# Mutations at the interface between a nanobody and OsmC

The target is the osmotically inducible protein OsmC from Synechococcales.

Target sequence: MTSRTFQFRLRSSQGGPELTSQSVELERLSEEGDWQPQNPSLSTPPFRLHLIALLLCLHVHLISEARERQIPLQQVLADLSVTVSNSWDLEAVVAAFQLRLDPGASAEARAHASDEAIGAMRQRMQHSPVPRNRPAAVPMTLTIALQN

Starting nanobody, numbered sequentially along the chain: QVQLVESGGGSVQAGGSLRLSCAASGYTSSILSMGWFRQAPGKEREGVAALLTLTGITYYADSVKGRFTVSLDNAKNTVYLQMNSLKPEDTALYYCAALPRLLGRRILKRDMDYWGQGTQVTVSA

The predicted pose of the binder on its target:
């Protein structure tokens, strides 16, 4: 059977100790291979909304976890790849997050983004509502990396 | 913050094989796509093969499908390009490239963030 892949990417920025949202941009990879801005609406195909919800749920919980841990987050880059069978069954989910910390943050604040903290955040995101309710047989790979 | 070093280039007769290597170092945990490009004299640099590091999905230019294979050794942070059934038209400077995002289905030069210095492949008739 021939699988197909749907790809989305997101860029967001945050400010202040509460990590207040400053911008969020979402794009989808078109069938022609171009990245296209996405503004979901009631006319958006429902399966696309489902995939977008998966990415957004992961993103919202990443921000919440970073806020609770006082991580001085400035920018997030997220990539989502979902593999779908010929019969529209989910086969695999891959999500990758890249975090940019505020370059003006102290060494102490930056240290809040330890390997242990990142690991705990990844676990909490995987068990957030939308990812958690995907079919049990569908594997998800979730990575979080710090940018300089 | 990512350094890419190619090796394995050389001269070979048509029909032969070569394996190129690209070792990545530095902040490699952020790399989500790696690929190979080539540039023949007087031509633009073109995408040859690419691999998405977390999914294993590969893409190939039509001109090399069935002859070239891209693969990744995660333990060594090294991507390979196995080139079989080489033709004189495969003669070019081959570049390794990397991107900290998922690459789209097209292997486009403008999408890549990090580049190696290139390794020469020469295929004689």
């Amino acid at each position: 059977m021939t699988s197909r892949t749907f790809q989305f990417r997101l860029r967001s920025s945050q400010g202040g100790p509460e990590l207040t949202s400053q911008s969020v941009e979402l794009e989808r990879l078109s069938e022609e291979g171009d990245w296209q801005p996405q503004n979901p609406s009631l006319s958006t195909p429902p399966f696309r909304l489902h995939l977008i919800a998966l990415l957004l749920c992961l993103h919202v919980h990443l921000i919440s976890e970073a806020r609770e841990r006082q991580i001085p987050l400035q920018q997030v880059l997220a990539d989502l790849s979902v593999t779908v069978s010929n019969s529209w069954d989910l086969e695999a989910v891959v999500a990758a997050f890249q975090l940019r910390l505020d370059p003006g943050a102290s060494a102490e604040a930056r240290a809040h983004a330890s390997d242990e903290a990142i690991g705990a955040m990844r676990q909490r995101m995987q068990h957030s509502p939308v990812p958690r309710n995907r079919p049990a047989a569908v594997p998800m790979t979730l990575t979080i990396a710090l940018q300089n | 913050q990512v350094q890419l070093v190619e090796s394995g280039g050389g001269s070979v007769q048509a029909g032969g094989s070569l394996r190129l290597s690209c070792a990545a170092s530095g902040y490699t945990s952020s790399i989500l796509s790696m690929g190979w490009f080539r540039q023949a004299p007087g031509k633009e640099r073109e995408g040859v093969a690419a691999l998405l590091t977390l999914t294993g999905i590969t893409y190939y230019a039509d001109s090399v499908k069935g002859r070239f294979t891209v693969s990744l050794d995660n333990a060594k942070n090294t991507v390979y390009l196995q080139m079989n059934s080489l033709k004189p038209e495969d003669t070019a400077l081959y570049y390794c490239a990397a991107l900290p995002r998922l690459l789209g289905r097209r292997i486009l030069k403008r999408d890549m963030d990090y580049w190696g210095q290139g390794t020469q492949v020469t295929v004689s008739a």

None of these binders has been made or tested, so all structures and binding effects are predictions.

## CDR3 and CDR2 contacts

Design 1 introduces Pro100Leu, Gly104Ala and Arg106Gly into the binder's CDR3. In the starting design, the Pro100 backbone hydrogen-bonds to target Gln98, Gly104 grazes target Gln7 and Leu29, and Arg106 forms a salt bridge with target Asp34. The result is a large predicted loss, with no reliable placement of the binder. Removing the salt bridge is one plausible cause, though the three effects cannot be separated.

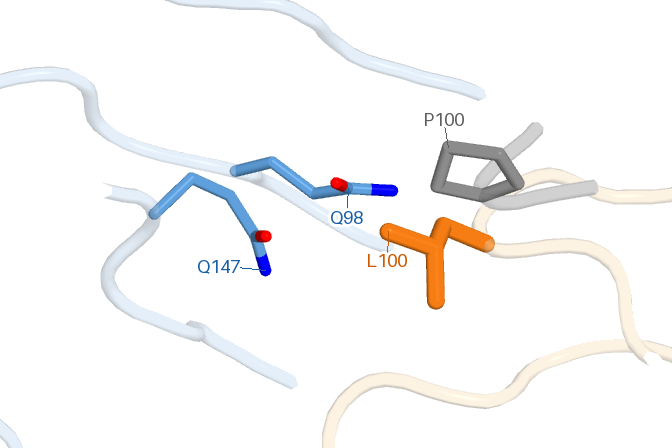
Pro100Leu is shown near target Gln98 and Gln147, with the old side chain in gray, the new one in orange and target residues in blue. These views use one predicted model apiece and draw its polar contacts as dashes; the discussion ignores those that don't recur across predictions.

Design 2 makes Leu52Asn and Arg105Pro in the starting sequence. Leu52 lightly contacts target Gln7, and Arg105 hydrogen-bonds to the backbone of target Ser30. The modelled interaction gets stronger, and this becomes the working design. Asn52 remains marginal, while Pro105 rests against target Leu29 and Gly33, suggesting that a compact, rigid ring suits this patch. The gain comes even though binder Pro100 loses its bond to target Gln98 and binder Leu102 its packing against target Ser81.

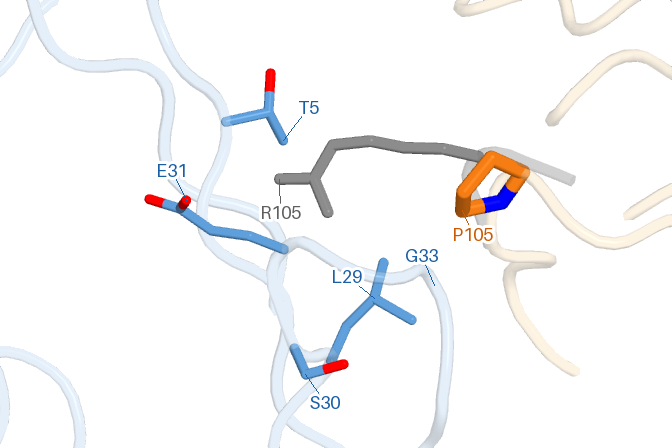
Arg105Pro is shown with target residues including Leu29, Ser30 and Gly33.

Design 3 pairs Leu54Tyr with Arg106Asp. Leu54, in CDR2, lies against target Val94 and Thr143. Arg106 contacts target Gly33, bonds to the backbone of target Glu32 and keeps its salt bridge. This design comes out far behind in the prediction, without a dependable bound structure. Aspartate would probably be repelled by target Asp34, and tyrosine may be too large for the leucine's site.

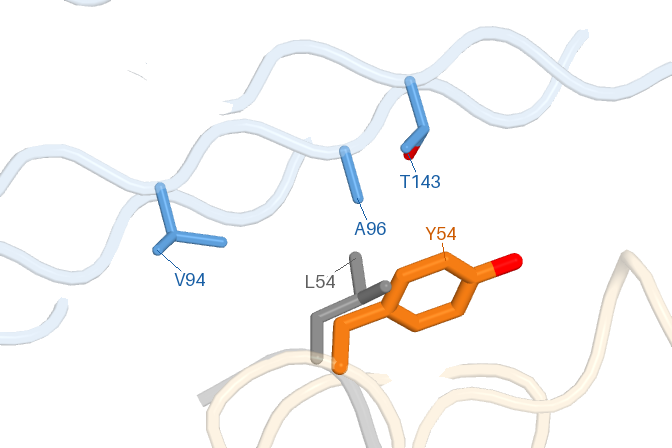
Leu54Tyr is overlaid on the earlier design's pose beside target Val94, Ala96 and Thr143.

Design 4 carries Leu102Asn and Arg106Tyr. Leu102 packs against target Asp79 and bonds to it through its own backbone, while Arg106 pairs with target Asp34. The variant is expected to be a much weaker binder, and its position on the target is unresolved. Tyrosine cannot supply the positive charge, and asparagine gives up nonpolar surface, so either mutation could be responsible.

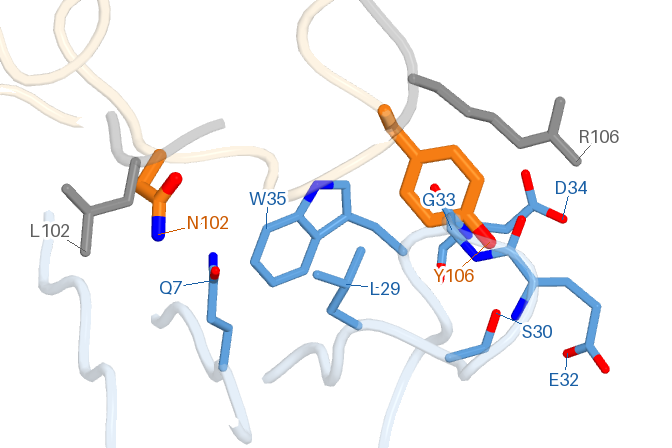
Arg106Tyr and Leu102Asn are placed on the earlier pose, with target residues including Gln7, Glu32, Asp34 and Trp35.

Design 5 combines Arg101Asp, Gly104Leu and Pro105Ile. Arg101 forms a salt bridge with target Asp79, bonds to the target backbone at Leu10 and Ala78, and packs against target Arg9, Leu77 and Asp79. Gly104 skims target Leu29 and Trp35, and Pro105 sits on target Leu29 and Gly33. A large predicted loss follows, leaving no clear binding mode. Although the nearby target Arg9 and Arg11 might seem to invite an acid, Asp101 would probably forfeit the backbone bonds and face a like charge at target Asp79.

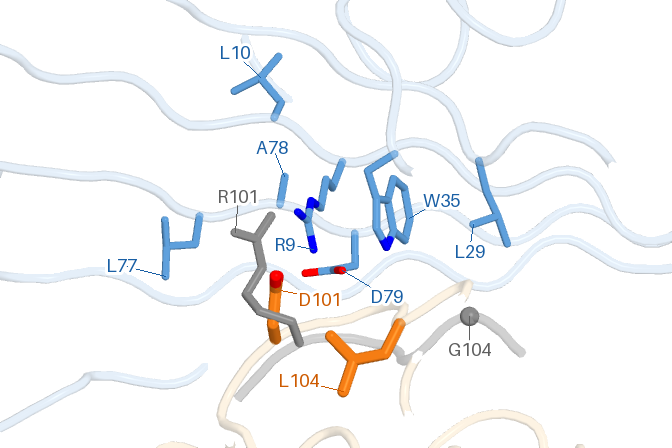
Arg101Asp and Gly104Leu are superimposed on the earlier pose near target Arg9, Leu29, Trp35 and Asp79.

Design 6 consists of Thr55Ile and Leu102Val. Thr55 touches target Val94, and Leu102 lies against target Asp79. The modelled interaction becomes much weaker, and no trustworthy complex emerges. Valine is shorter than leucine and branches next to the backbone, which may disturb the fit at binder position 102, but the larger side chain at 55 could also contribute.

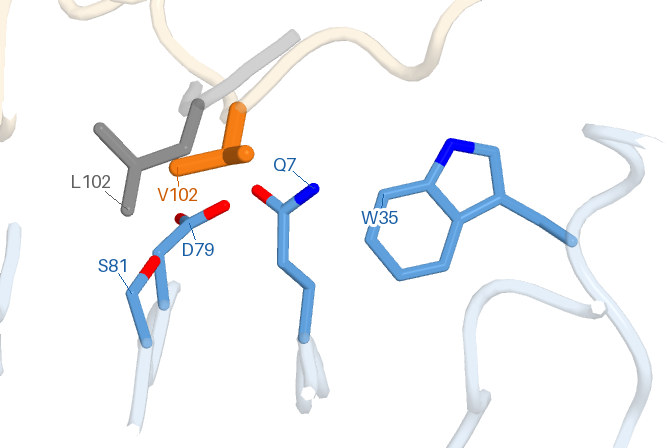
Leu102Val is shown among target Gln7, Trp35, Asp79 and Ser81.

## Contacts across CDR1, CDR2 and CDR3

Design 7 makes Tyr27His and Arg101Ile. Tyr27, in CDR1, has only a glancing contact with target Asn148, whereas Arg101 holds its network around target Asp79. The design falls far behind in the prediction and cannot be placed with confidence. Arg101Ile seems the likelier cause, since an isoleucine side chain forms neither salt bridges nor hydrogen bonds.

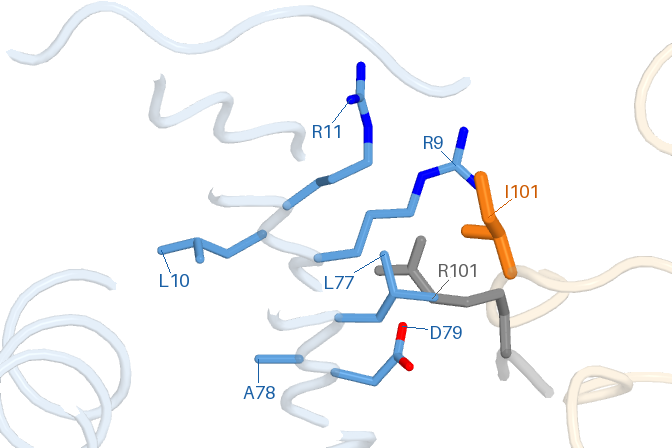
Arg101Ile appears with target residues including Arg9, Leu10, Ala78 and Asp79.

Design 8 brings together Tyr27Phe, Ser30Arg and Gly104Met. Tyr27 brushes target Asn148, the Ser30 backbone bonds to target Gln98, and Gly104 lies at the edge of target Leu29 and Trp35. The predicted loss is large, with no settled orientation for the binder. Each replacement of Gly104 accompanies such a loss, so the loop may need glycine's small size or backbone freedom, although that position never changes alone.

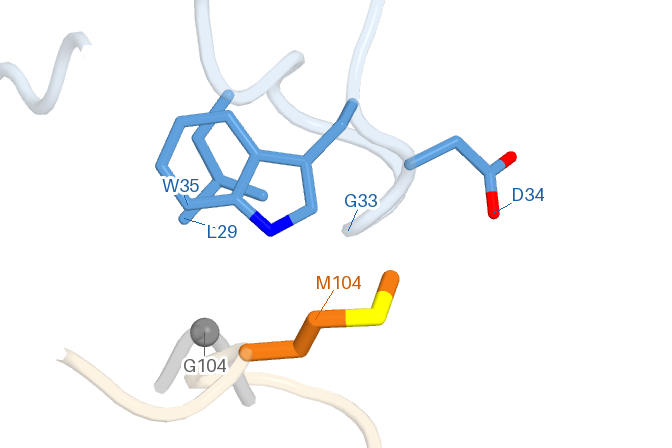
Gly104Met is shown beside target Leu29, Gly33, Asp34 and Trp35.

Design 9 introduces Ile57Arg and Arg106Lys. Ile57 rests on target Thr5, and Arg106 engages target Glu32, Gly33 and Asp34. This variant comes out ahead in the prediction, and both mutations enter the working design. Arg57 keeps the packing against target Thr5 and adds a hydrogen bond to it. Lys106 lacks the bond to target Glu32 but retains the Gly33 contact and the Asp34 salt bridge, suggesting that positive charge is what matters there.

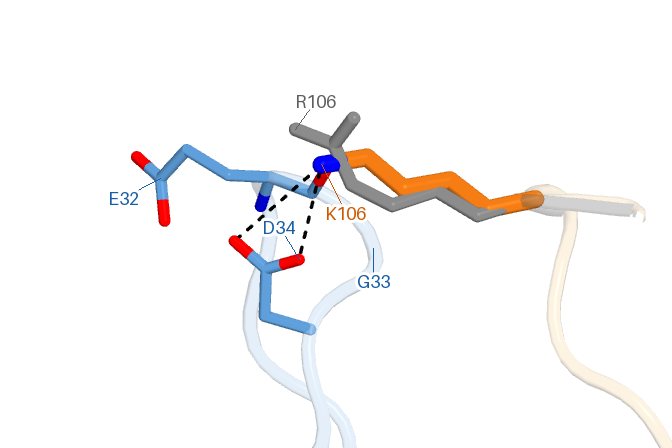
Arg106Lys is shown with target Glu32, Gly33 and Asp34.

Design 10 carries Ser30Gly, Arg57Leu and Leu102Val. The original residues hydrogen-bond to target Gln98, Thr5 and Asp79, respectively, Ser30 and Leu102 through their backbones. Much weaker binding is expected, and the bound geometry is uncertain. The recurrence of Leu102Val from design 6 casts further suspicion on valine without isolating it, and glycine may also loosen CDR1.

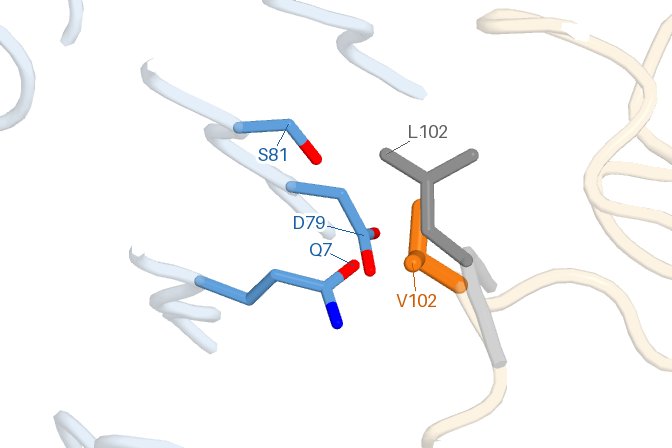
Leu102Val is drawn next to target Gln7, Asp79 and Ser81.

Design 11 places charges at two of those positions with Ser30Glu and Leu102Arg. Ser30 bonds to target Gln98, and Leu102 both bonds to and packs against target Asp79. The modelled interaction weakens sharply, giving no credible arrangement of the two chains. An acidic neighbor does not guarantee a salt bridge, and Arg102 may be poorly accommodated where a nonpolar side chain fits. The glutamate's share is unknown.

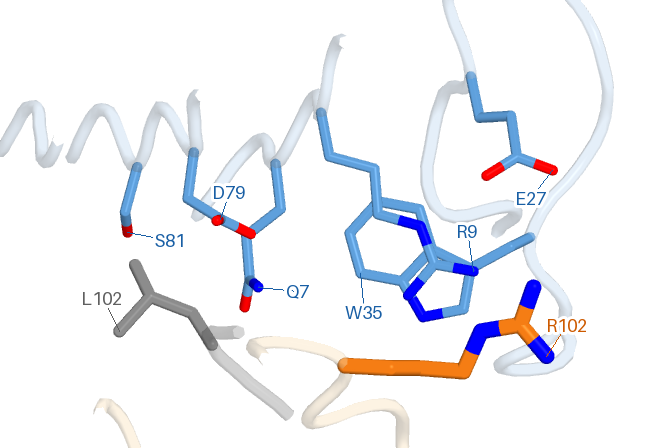
Leu102Arg is laid onto the earlier pose among target residues including Arg9, Glu27, Trp35 and Asp79.

Design 12 changes all three loops through Leu32Met, Tyr59Arg and Leu103Asn. Leu32 packs against target Asp79 and Ala96, Tyr59 just reaches target Gln7, and the Leu103 backbone bonds to that same glutamine. The prediction puts this design far behind. With no reliable structure to inspect, the contacts do not reveal which mutation is responsible.

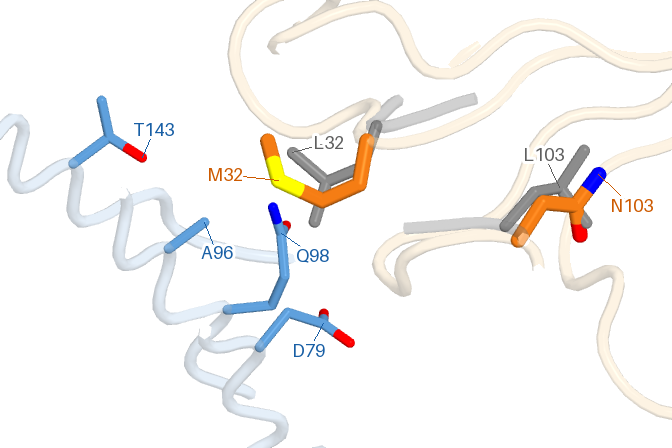
Leu32Met and Leu103Asn are shown with target Asp79, Ala96, Gln98 and Thr143.

Design 13 pairs Ser29Ala with Arg57Gln. Ser29 grazes target Gln98 and Ala145, while Arg57 bonds to and packs against target Thr5. Predicted binding is essentially unchanged, and the working design keeps Ser29 and Arg57. Ala29 is as peripheral as the serine, and Gln57 makes no lasting contact. The bond to target Thr5 therefore appears dispensable, which cautions against crediting it for the gain in design 9.

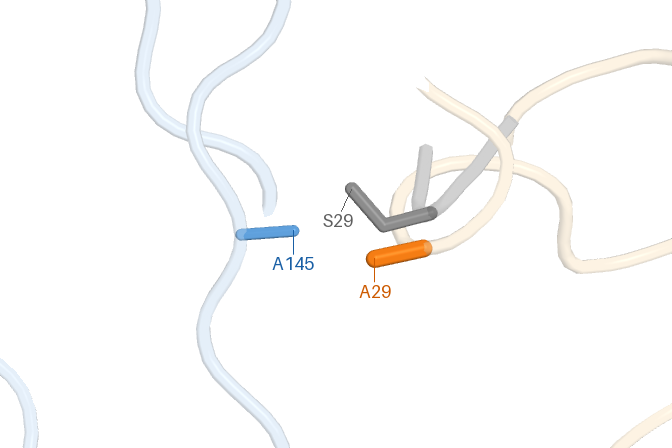
Ser29Ala is shown near target Ala145.

Design 14 combines Ser29Gln, at the rim near target Gln98 and Ala145, with Arg101Ser, replacing the arginine that bonds to target Leu10, Ala78 and Asp79. The outcome is a large predicted loss, with no well-defined complex. Serine is uncharged and probably too short to reach those partners. Acidic, nonpolar and small polar replacements of binder Arg101 all accompany large losses, though always alongside other mutations.

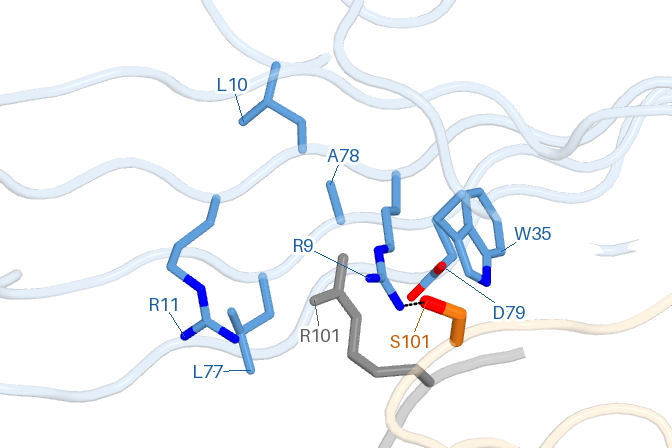
Arg101Ser is drawn with target residues including Arg9, Leu10, Leu77, Ala78 and Asp79.

Design 15 makes Ser30Arg, Leu102Met and Lys109Glu. Ser30 bonds through its backbone to target Gln98, Leu102 sits on target Asp79, and Lys109 has no persistent partner on the target. The variant is expected to be a stronger binder and becomes the working design. Arg30 packs against target Gln147 and bonds to its backbone, while binder Tyr27 loses its contact with target Asn148. Met102 preserves the interactions with target Asp79 and also reaches target Val94, plausibly because its unbranched chain is longer and more flexible. Glu109 makes no steady contact. No single mutation can be credited, but the tolerance of Arg30 here points toward the other mutations in design 8.

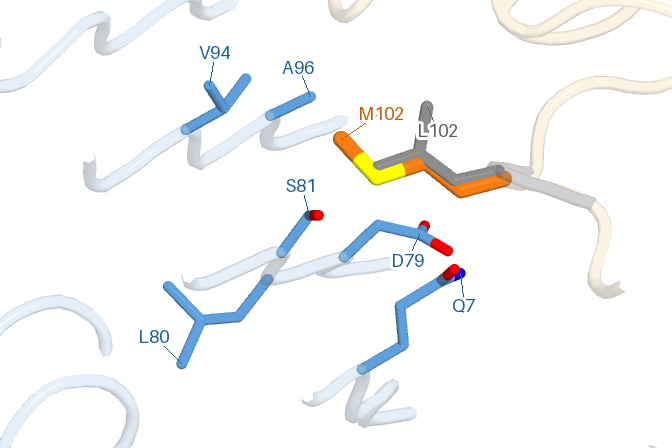
Leu102Met is shown with target residues including Asp79, Ser81, Val94 and Ala96.

Design 16 introduces Leu32Trp and Tyr59Ser. In the working design, Leu32 rests on target Ala96 and Tyr59 hydrogen-bonds to target Gln7. The modelled interaction gets much weaker, and neither mutation is kept. Trp32 touches target Ala96 and Gln98, but Ser59 has no stable contact, and binder Leu54 leaves target Val94 and Thr143. Binder Arg30 trades its bond to target Gln147 for packing against target Leu146, and the backbones of binder Arg30 and Pro100 bond to target Gln98. The bulky tryptophan may shift the binder at the expense of CDR2, although removing the tyrosine could also account for the loss.

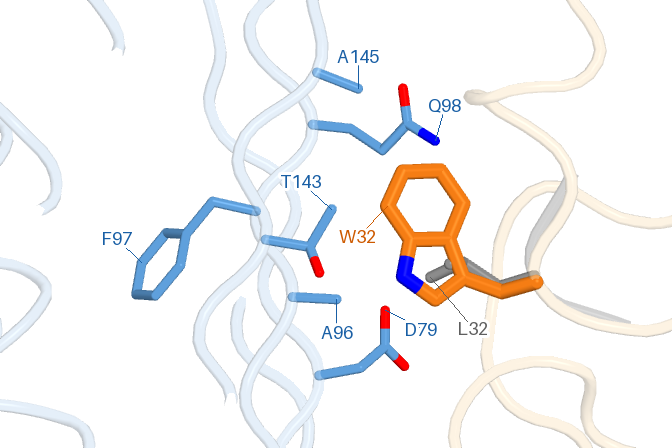
Leu32Trp is shown with target residues including Ala96, Gln98 and Thr143.

## The whole interface

Design 15 is the best overall and comes out far ahead of the starting nanobody in the prediction, with a confidently modelled interface. It carries Ser30Arg, Leu52Asn, Ile57Arg, Leu102Met, Arg105Pro, Arg106Lys and Lys109Glu.

Final sequence: QVQLVESGGGSVQAGGSLRLSCAASGYTSRILSMGWFRQAPGKEREGVAALNTLTGRTYYADSVKGRFTVSLDNAKNTVYLQMNSLKPEDTALYYCAALPRMLGPKILERDMDYWGQGTQVTVSA

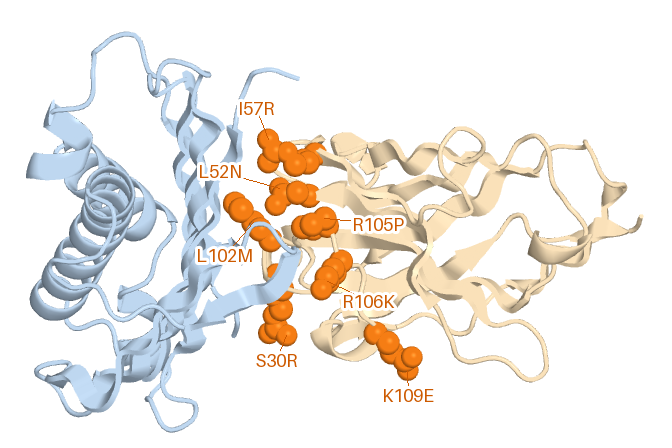
The final complex is shown with the target in pale blue, the binder in pale orange and the side chains that differ from the start as orange spheres.

The predictions favor an interface centered on the binder's CDR3. This means arginine at 101 for target Asp79 and the nearby backbone, methionine or leucine at 102, and backbone hydrogen bonds from 102 and 103 to target Asp79 and Gln7. Further along the loop, they favor glycine at 104, proline at 105 against target Leu29 and Gly33, and a positive charge at 106 for target Asp34.

In the binder's other loops, the favored arrangement keeps the moderately sized Leu32, Leu54 and Thr55 on the target patch formed by Val94, Ala96 and Thr143. Tyr59 bonds to target Gln7 and Arg30 to target Gln147, while the contact made by binder position 57 seems optional.

Because every design changes several residues, the cautions are inferences. The predictions argue against replacing binder Arg101, removing the positive charge at 106, adding a side chain at 104, putting valine or a polar residue at 102, and placing large aromatic rings at 32 or 54.